# Nanobody variants against a bacterial four-helix bundle protein

The site on this bacterial four-helix bundle protein combines a helical surface of charged, polar and nonpolar side chains with a loop at the end of the chain. A binder has to fit both while compensating for the water it strips from polar groups.

Target sequence: MVFAKRFEELEVWQTARELTRQIYELTRTGSFSHDFGLRDQIRRAAVSIMSNIAEGYESGSKPAYLRYLSYAKASAGEVRAQLYVALDAGYLSPESYDALHNLAEKCSAQLSRFIVSLGGTYGT

Starting nanobody (VHH): QVQLVESGGGLVQAGGSLRLSCAASGRTSSIFEMGWFRRAPGKEREFVATIILSIGITFYTDSVKGRFTISRDHAKNTVSLQMNSLRPEDTAVYYCAAGIDRRPLDRPSNVDYWGQGTRVTVSA

Co-folded model of the target and the binder:
């Protein structure tokens, strides 16, 4: 197993980065781009995944790292919920929904495994 | 806007228990994390306990671990703080706090909404 020397090397951060890139692409044009409320919420939630993983990595303590990863996990859940709203509002195709849903699920699963690997407990 | 209303403060003997409650109203769907801070005489506000509303993960300051329990009631947008084995050092004004940013609610500067505060006095 290769030990990450920077947060950019973490698989979970790379997944969050790709999810965020696709969220910005989705929300840049079309009817979604004009729903300022939902657009801003989902963009903020996606960016929060990336920033909290990075801040946790840089925190220098395991308790802080676990706290930041928990925030990232909750933000991934927010993105997933907001994708349902965007789908129901007609802002994205079923194909685009499936791709983004799968990325959000992958990110969430990676976060859960990461939290457990650091000795944390997730949910009950 | 979000309004936070605390209840449950009072006077109690050392070793006793109190239960604080905080009800949120208004635009409560934007709240990411809720919890409690306290201000003892001559001190700054300090984090006591918080909970991420969506996933139920809790955080405690070291001095209250094992004695205080934060919980949420999803249906009522309410968080409670069960305070057991109270000590004179727990005497403070307790403030409900809410954050809409996806950053840790572990310092006053990260709090977006404050309650008015409820006094807890623990007599020897």
């Amino acid at each position: 197993m290769v030990f990450a020397k920077r947060f950019e090397e973490l698989e979970v951060w790379q997944t969050a980065r790709e999810l965020t890139r696709q969220i910005y692409e989705l929300t840049r044009t079309g009817s979604f781009s004009h729903d300022f409320g939902l657009r801003d919420q989902i963009r903020r939630a996606a960016v929060s995944i990336m920033s909290n993983i990075a801040e946790g990595y840089e925190s220098g303590s395991k308790p802080a790292y676990l706290r930041y990863l928990s925030y990232a996990k909750a933000s991934a859940g927010e993105v997933r919920a907001q994708l349902y709203v965007a789908l129901d509002a007609g802002y994205l195709s079923p194909e685009s929904y499936d791709a983004l849903h799968n990325l959000a699920e992958k990110c969430s699963a990676q976060l859960s495994r990461f939290i457990v690997s650091l000795g944390g407990t997730y949910g009950t | 806007q979000v309004q936070l209303v605390e209840s449950g403060g009072g006077l109690v003997q050392a070793g006793g228990s109190l239960r604080l409650s905080c009800a949120a109203s208004g635009r409560t769907s934007s709240i990411f994390e809720m919890g409690w801070f306290r201000r003892a005489p001559g001190k700054e506000r300090e984090f006591v306990a918080t909970i991420i509303l969506s996933i139920g993960i809790t955080f405690y300051t070291d001095s209250v671990k094992g004695r205080f329990t934060i919980s949420r009631d999803h249906a009522k947008n309410t968080v409670s703080l069960q305070m057991n084995s109270l000590r004179p050092e727990d005497t403070a004004v307790y403030y409900c706090a809410a954050g809409i940013d996806r950053r840790p609610l572990d310092r006053p500067s990260n709090v977006d909404y404050w309650g008015q505060g409820t006094r807890v006095t623990v007599s020897a």

All structures and binding outcomes here were computational estimates, and none was measured. Each design was built from and compared with the reference, the best sequence up to that point. Changes always refer to the binder, and numbering is sequential along each chain, without an antibody scheme.

## 1. I55->L and I57->Q

Two CDR2 isoleucines were replaced, one by its isomer and one by a polar amide. Their contacts were unknown because the start could not be placed reliably on the target. The design was inferior by the score and was dropped. Its placement was also uncertain, leaving no structural explanation.

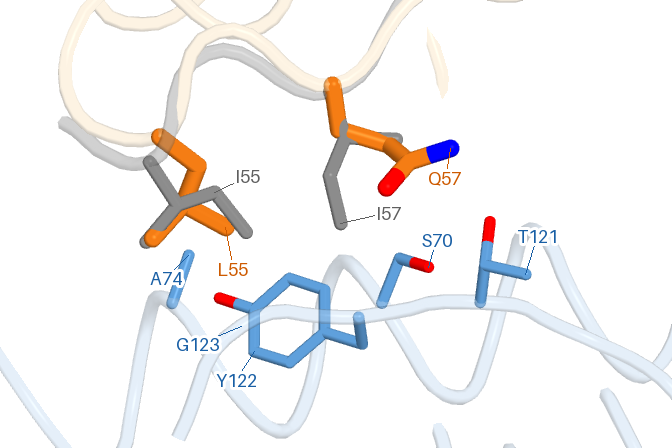
I55->L and I57->Q near target S70, A74 and Y122, with old side chains gray, new ones orange and target residues blue. In every panel, a dashed line is a polar contact in that particular model; only those that persist from model to model count as bonds in the text.

## 2. L105->V

L105 in CDR3, whose partners were likewise unknown, became the shorter, beta-branched valine. The calculation disfavored this change, so the start remained the reference. Neither model was dependable enough to show why.

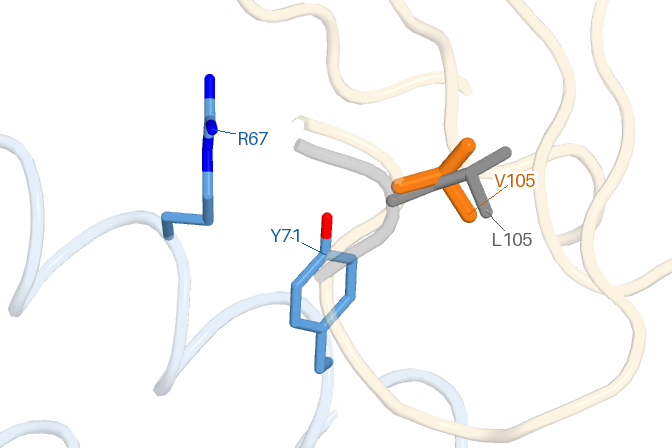
L105->V beside target R67 and Y71.

## 3. G56->R and P104->N

A CDR2 glycine and a CDR3 proline, neither with assignable contacts, became arginine and asparagine. The pair was predicted to boost binding and became the reference.

The complex could now be modelled with confidence. R56 formed a backbone-to-backbone hydrogen bond with target G123 and lay against target T124. N104 rested on target R67 and hydrogen-bonded to it, while its backbone bonded to target Y71. Engaging both the terminal loop and the helix may have settled the binder, though this design could not divide the credit.

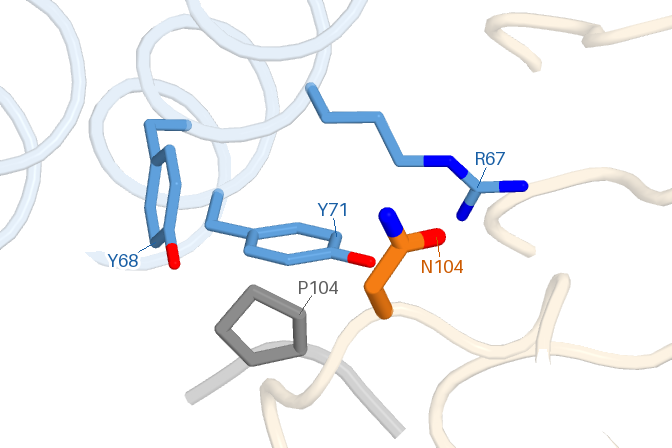
P104->N with target R67, Y68 and Y71.

## 4. R56->E and T58->D

Acidic residues replaced R56, which met target G123 and T124, and its CDR2 neighbor T58, which hydrogen-bonded to the backbone of target T121. The design came out far behind in the prediction and was discarded. No reliable binding mode remained. Carboxylates may be costly to desolvate against this uncharged stretch of the target.

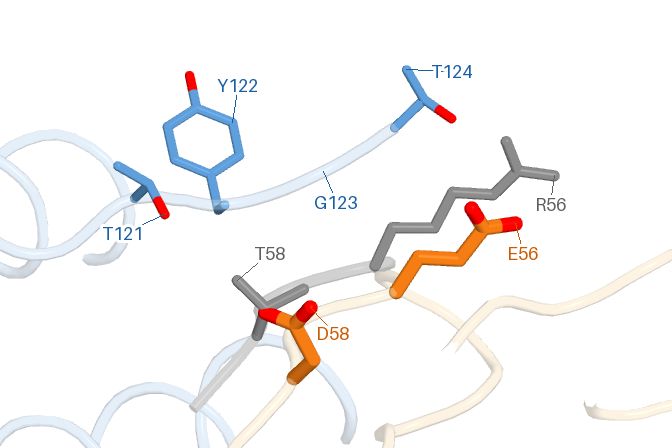
R56->E and T58->D along target T121 to T124.

## 5. F59->I

F59 in CDR2, which lay against target L66 and R67, became isoleucine. This change was expected to reduce affinity sharply, and F59 stayed. The variant's contacts could not be determined, but a flat ring probably covers the arginine side chain better than a smaller, branched group does.

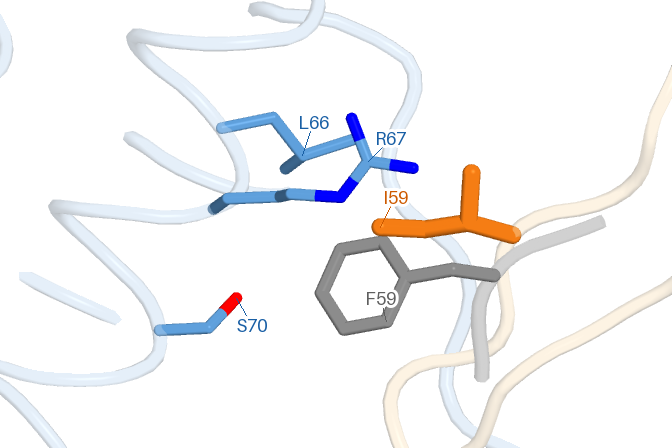
F59->I near target L66, R67 and S70.

## 6. I57->V and L105->I

I57, nestled among target S70, I115 and Y122, was shortened, while L105, which only grazed target R67 and Y71, became its isomer. The calculation strongly disfavored the pair, and the reference stood. The binder's position became uncertain. Lost packing at 57 was a plausible cause, although beta-branching at 105, also present in design 2, may have contributed.

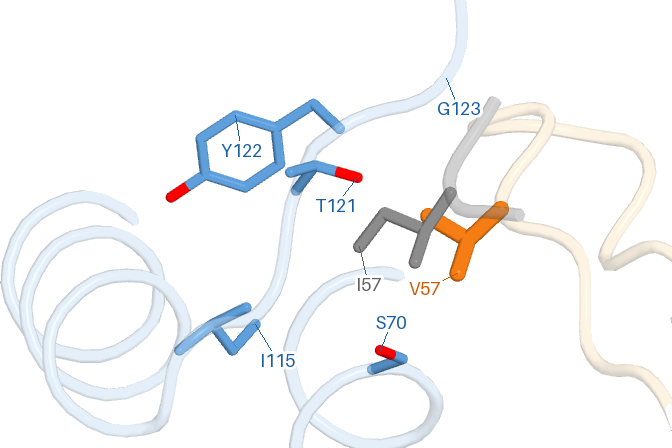
I57->V among target S70, I115 and Y122.

## 7. D106->E

D106 in CDR3, only just within reach of target R67, was lengthened by a methylene group. The result was superior by the score, and E106 was carried forward.

The glutamate lay against target R67 and formed a salt bridge with it, suggesting that the charge had been suitable but needed more reach. Elsewhere, binder T58 gained a backbone hydrogen bond to target T121, and binder R103 lost its backbone bond to target Y71.

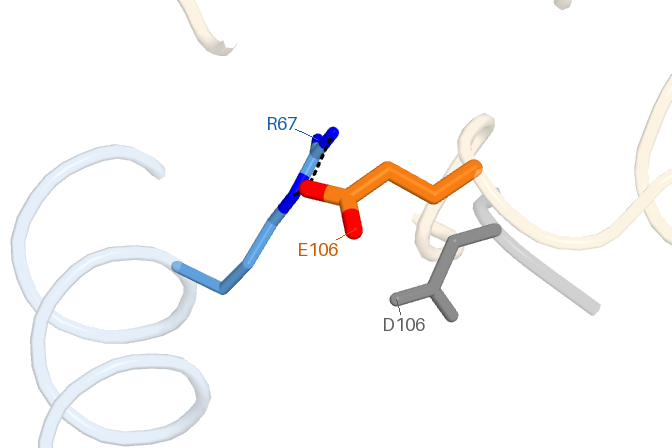
D106->E next to target R67.

## 8. N104->P

N104, which engaged target R67 and bonded through its backbone to target Y71, reverted to proline. This was predicted to diminish binding greatly and was not kept.

The complex was no longer well defined, indicating that position 104 mattered even with binder R56 present. Proline lacks both a backbone NH and a polar side chain, and it restricts loop shape, any of which could explain the loss.

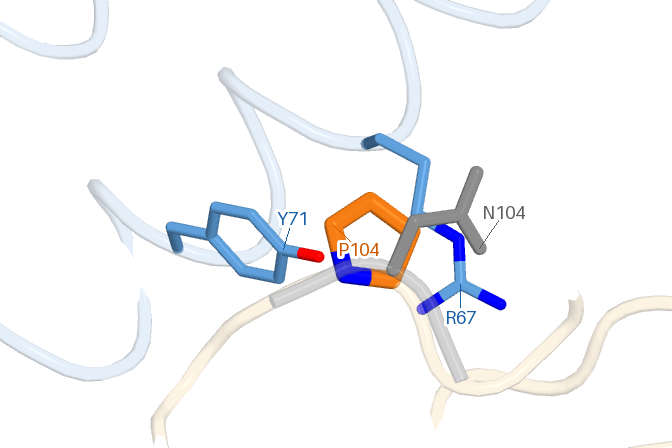
N104->P, overlaid on the reference pose, with target R67 and Y71.

## 9. S54->T and F59->L

In CDR2, S54, which brushed target A74, gained a methyl group, and F59, which leaned on target R67, became leucine. Far inferior by the score, the design was set aside. It gave no trustworthy contacts. Loss of the ring would fit design 5, but crowding at 54 could not be excluded.

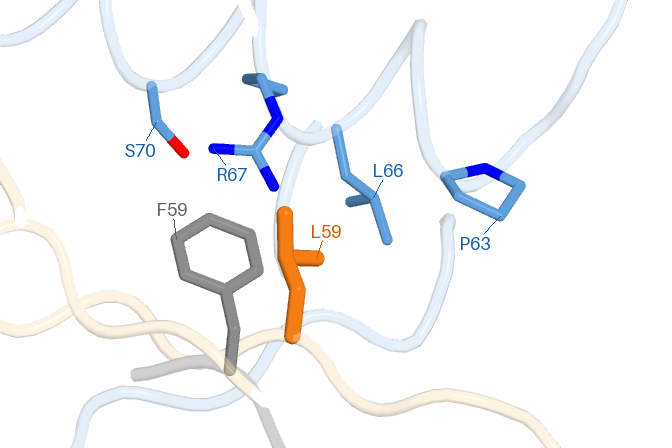
F59->L with target P63, L66, R67 and S70.

## 10. T58->E

Glutamate replaced T58, whose backbone and hydroxyl both hydrogen-bonded to target T121. The prediction put this design far behind the reference, which kept T58.

E58 retained the backbone pairing and touched target G123, but the other bonds to T121 vanished. New hydrogen bonds from binder E33 and R103 to target Y71, and contact between binder I52 and target S70, did not compensate. Threonine's short hydroxyl, able to donate as well as accept, probably suited this loop better than a long carboxylate.

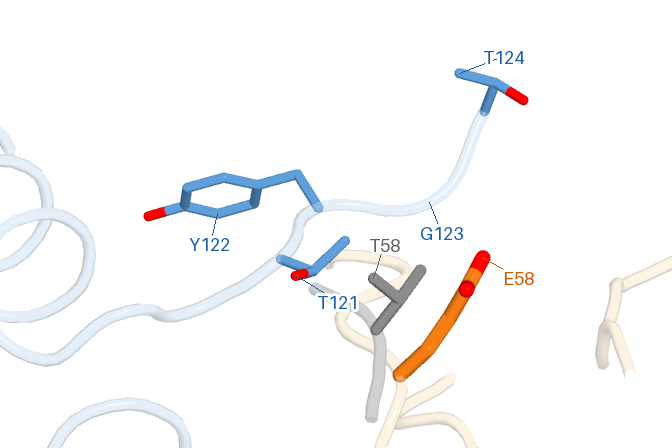
T58->E alongside target T121 to T124.

## 11. N104->G

N104, the partner of target R67 and Y71, lost its side chain entirely. A large reduction in affinity was expected, and the reference was unchanged. The variant could not be positioned reliably. Since glycine has a backbone NH, that group alone seemed insufficient, and contact with target R67 or limited loop flexibility probably mattered too.

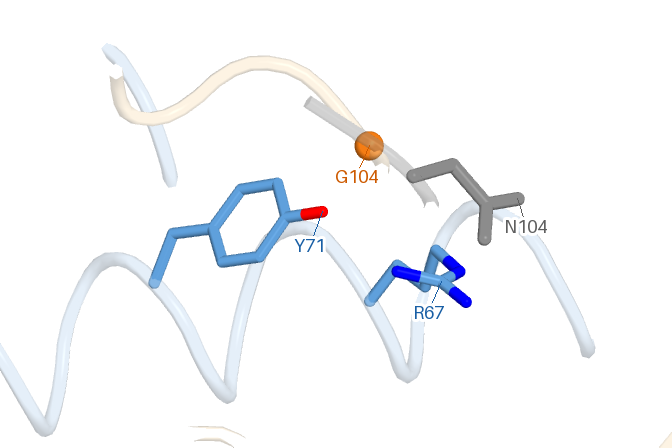
N104->G near target R67 and Y71.

## 12. I57->M and T58->S

Unbranched residues replaced I57, which touched target S70, I115 and Y122, and T58, which bonded to target T121. The pair was disfavored by the calculation and was not adopted.

M57 kept the old partners and also reached target G120 and T121, but S58 only skimmed the loop. Binder I55 lost contact with target A74, and binder N104 lost its bond to target Y71, while the peripheral gains of design 10 recurred. Extra packing apparently could not replace the lost hydrogen bonds, perhaps because beta-branching had held this segment in an extended shape.

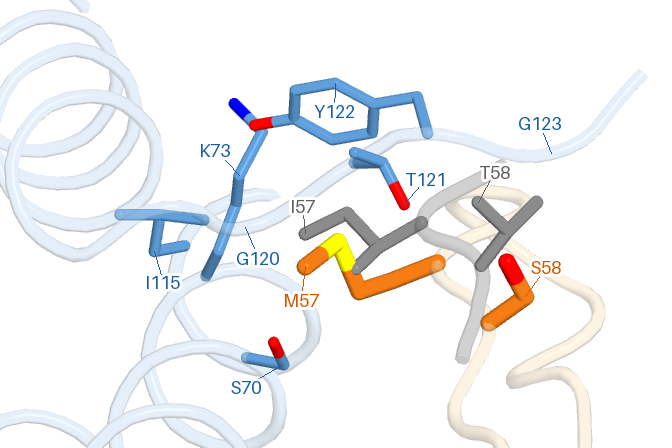
I57->M and T58->S with target S70, I115 and G120 to G123.

## 13. I57->V and F59->L

Smaller hydrophobic residues replaced I57, set against target S70, I115 and Y122, and F59, set against target R67. The design was far inferior by the score, and neither change was retained. No dependable complex emerged. Both changes had appeared in other poorly ranked pairs, consistent with a need for bulk, but neither was tested alone.

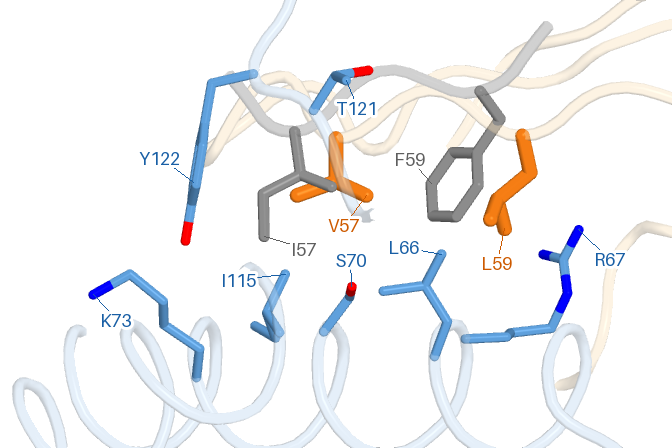
I57->V and F59->L amid target R67, S70, I115 and Y122.

## 14. I52->T

I52 in CDR2, which sat against target Y71, became the smaller, polar threonine. The calculation heavily disfavored it, so isoleucine remained. The new contacts were uncertain, but since both residues are beta-branched, the likely cost was lost nonpolar surface against the tyrosine.

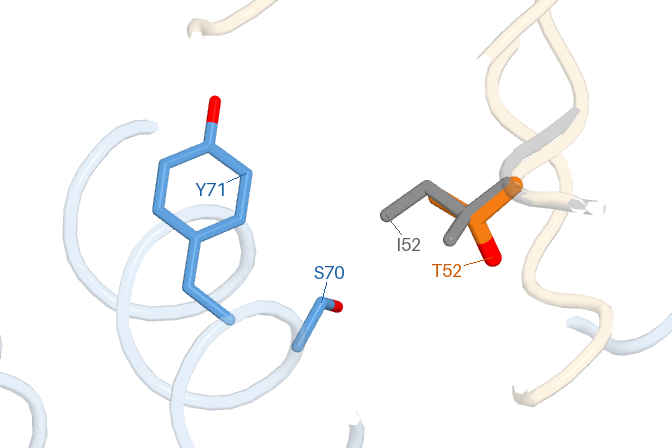
I52->T, overlaid on the reference pose, with target S70 and Y71.

## 15. I55->V and N104->E

I55, which touched target S70, K73 and A74, was shortened, and N104, which bonded to target R67 and Y71, became glutamate. Together the changes were expected to enhance affinity, and both entered the reference.

V55 kept contact with target K73 and A74. E104 still lay against target R67 and kept its backbone bond to target Y71, but had no hydrogen bond or salt bridge to R67. Binder R102 gained a bond to the backbone of Y71, while binder I57 and E106 lost their packing against target I115 and R67, respectively. Added negative charge near R67 may have helped, but the contacts did not clearly explain the gain, and neither change was isolated.

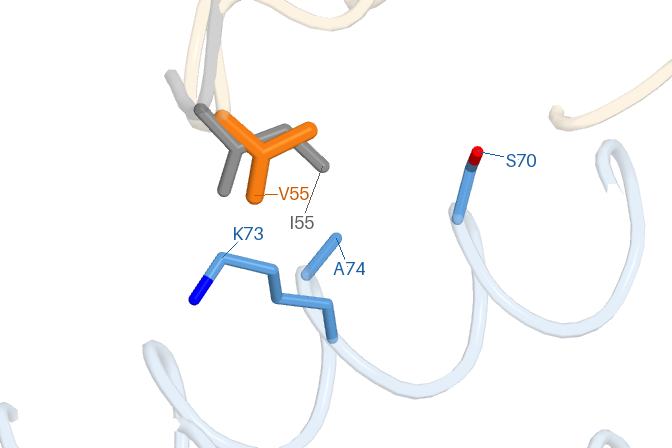
I55->V beside target S70, K73 and A74.

## The final design and what the target favors

Design 15 was the best overall and came out far ahead of the start in the prediction. It carried I55->V, G56->R, P104->E and D106->E, and its interface was modelled with confidence.

Final sequence: QVQLVESGGGLVQAGGSLRLSCAASGRTSSIFEMGWFRRAPGKEREFVATIILSVRITFYTDSVKGRFTISRDHAKNTVSLQMNSLRPEDTAVYYCAAGIDRRELERPSNVDYWGQGTRVTVSA

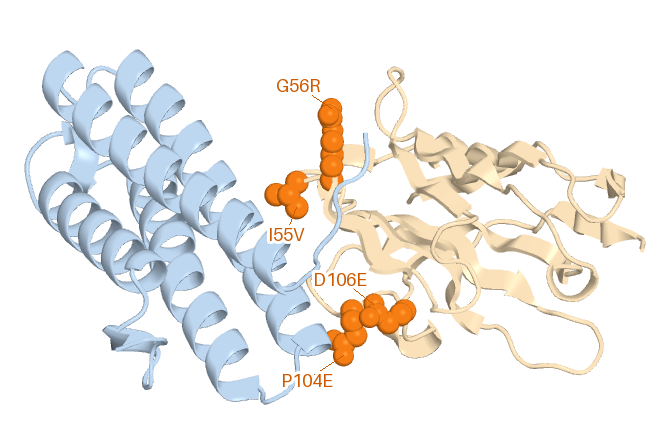
The final complex, with the target pale blue, the binder pale orange and side chains that differ from the start as orange spheres.

The predictions favored a binder that surrounded target R67, using salt bridges from E33 and the long E106, a hydrogen bond from T50, an aromatic ring at 59, and asparagine or glutamate at 104. Target Y71 was covered by nonpolar binder residues F32 and I52, and by binder R102, which also hydrogen-bonded to target S75 and formed a salt bridge with target E78. Binder F32, E33, T50 and R102 were never varied, so their roles rested on modelled contacts alone.

Along the target's terminal loop, the predictions favored backbone pairing through binder R56, T58 and framework R72, supported by the threonine hydroxyl at 58 and isoleucine at 57. A branched aliphatic residue at 55 covered the nearby helix. They disfavored proline or glycine at 104, acids at 58, a small polar residue at 52, loss of the ring at 59 and, less certainly, beta-branching at 105.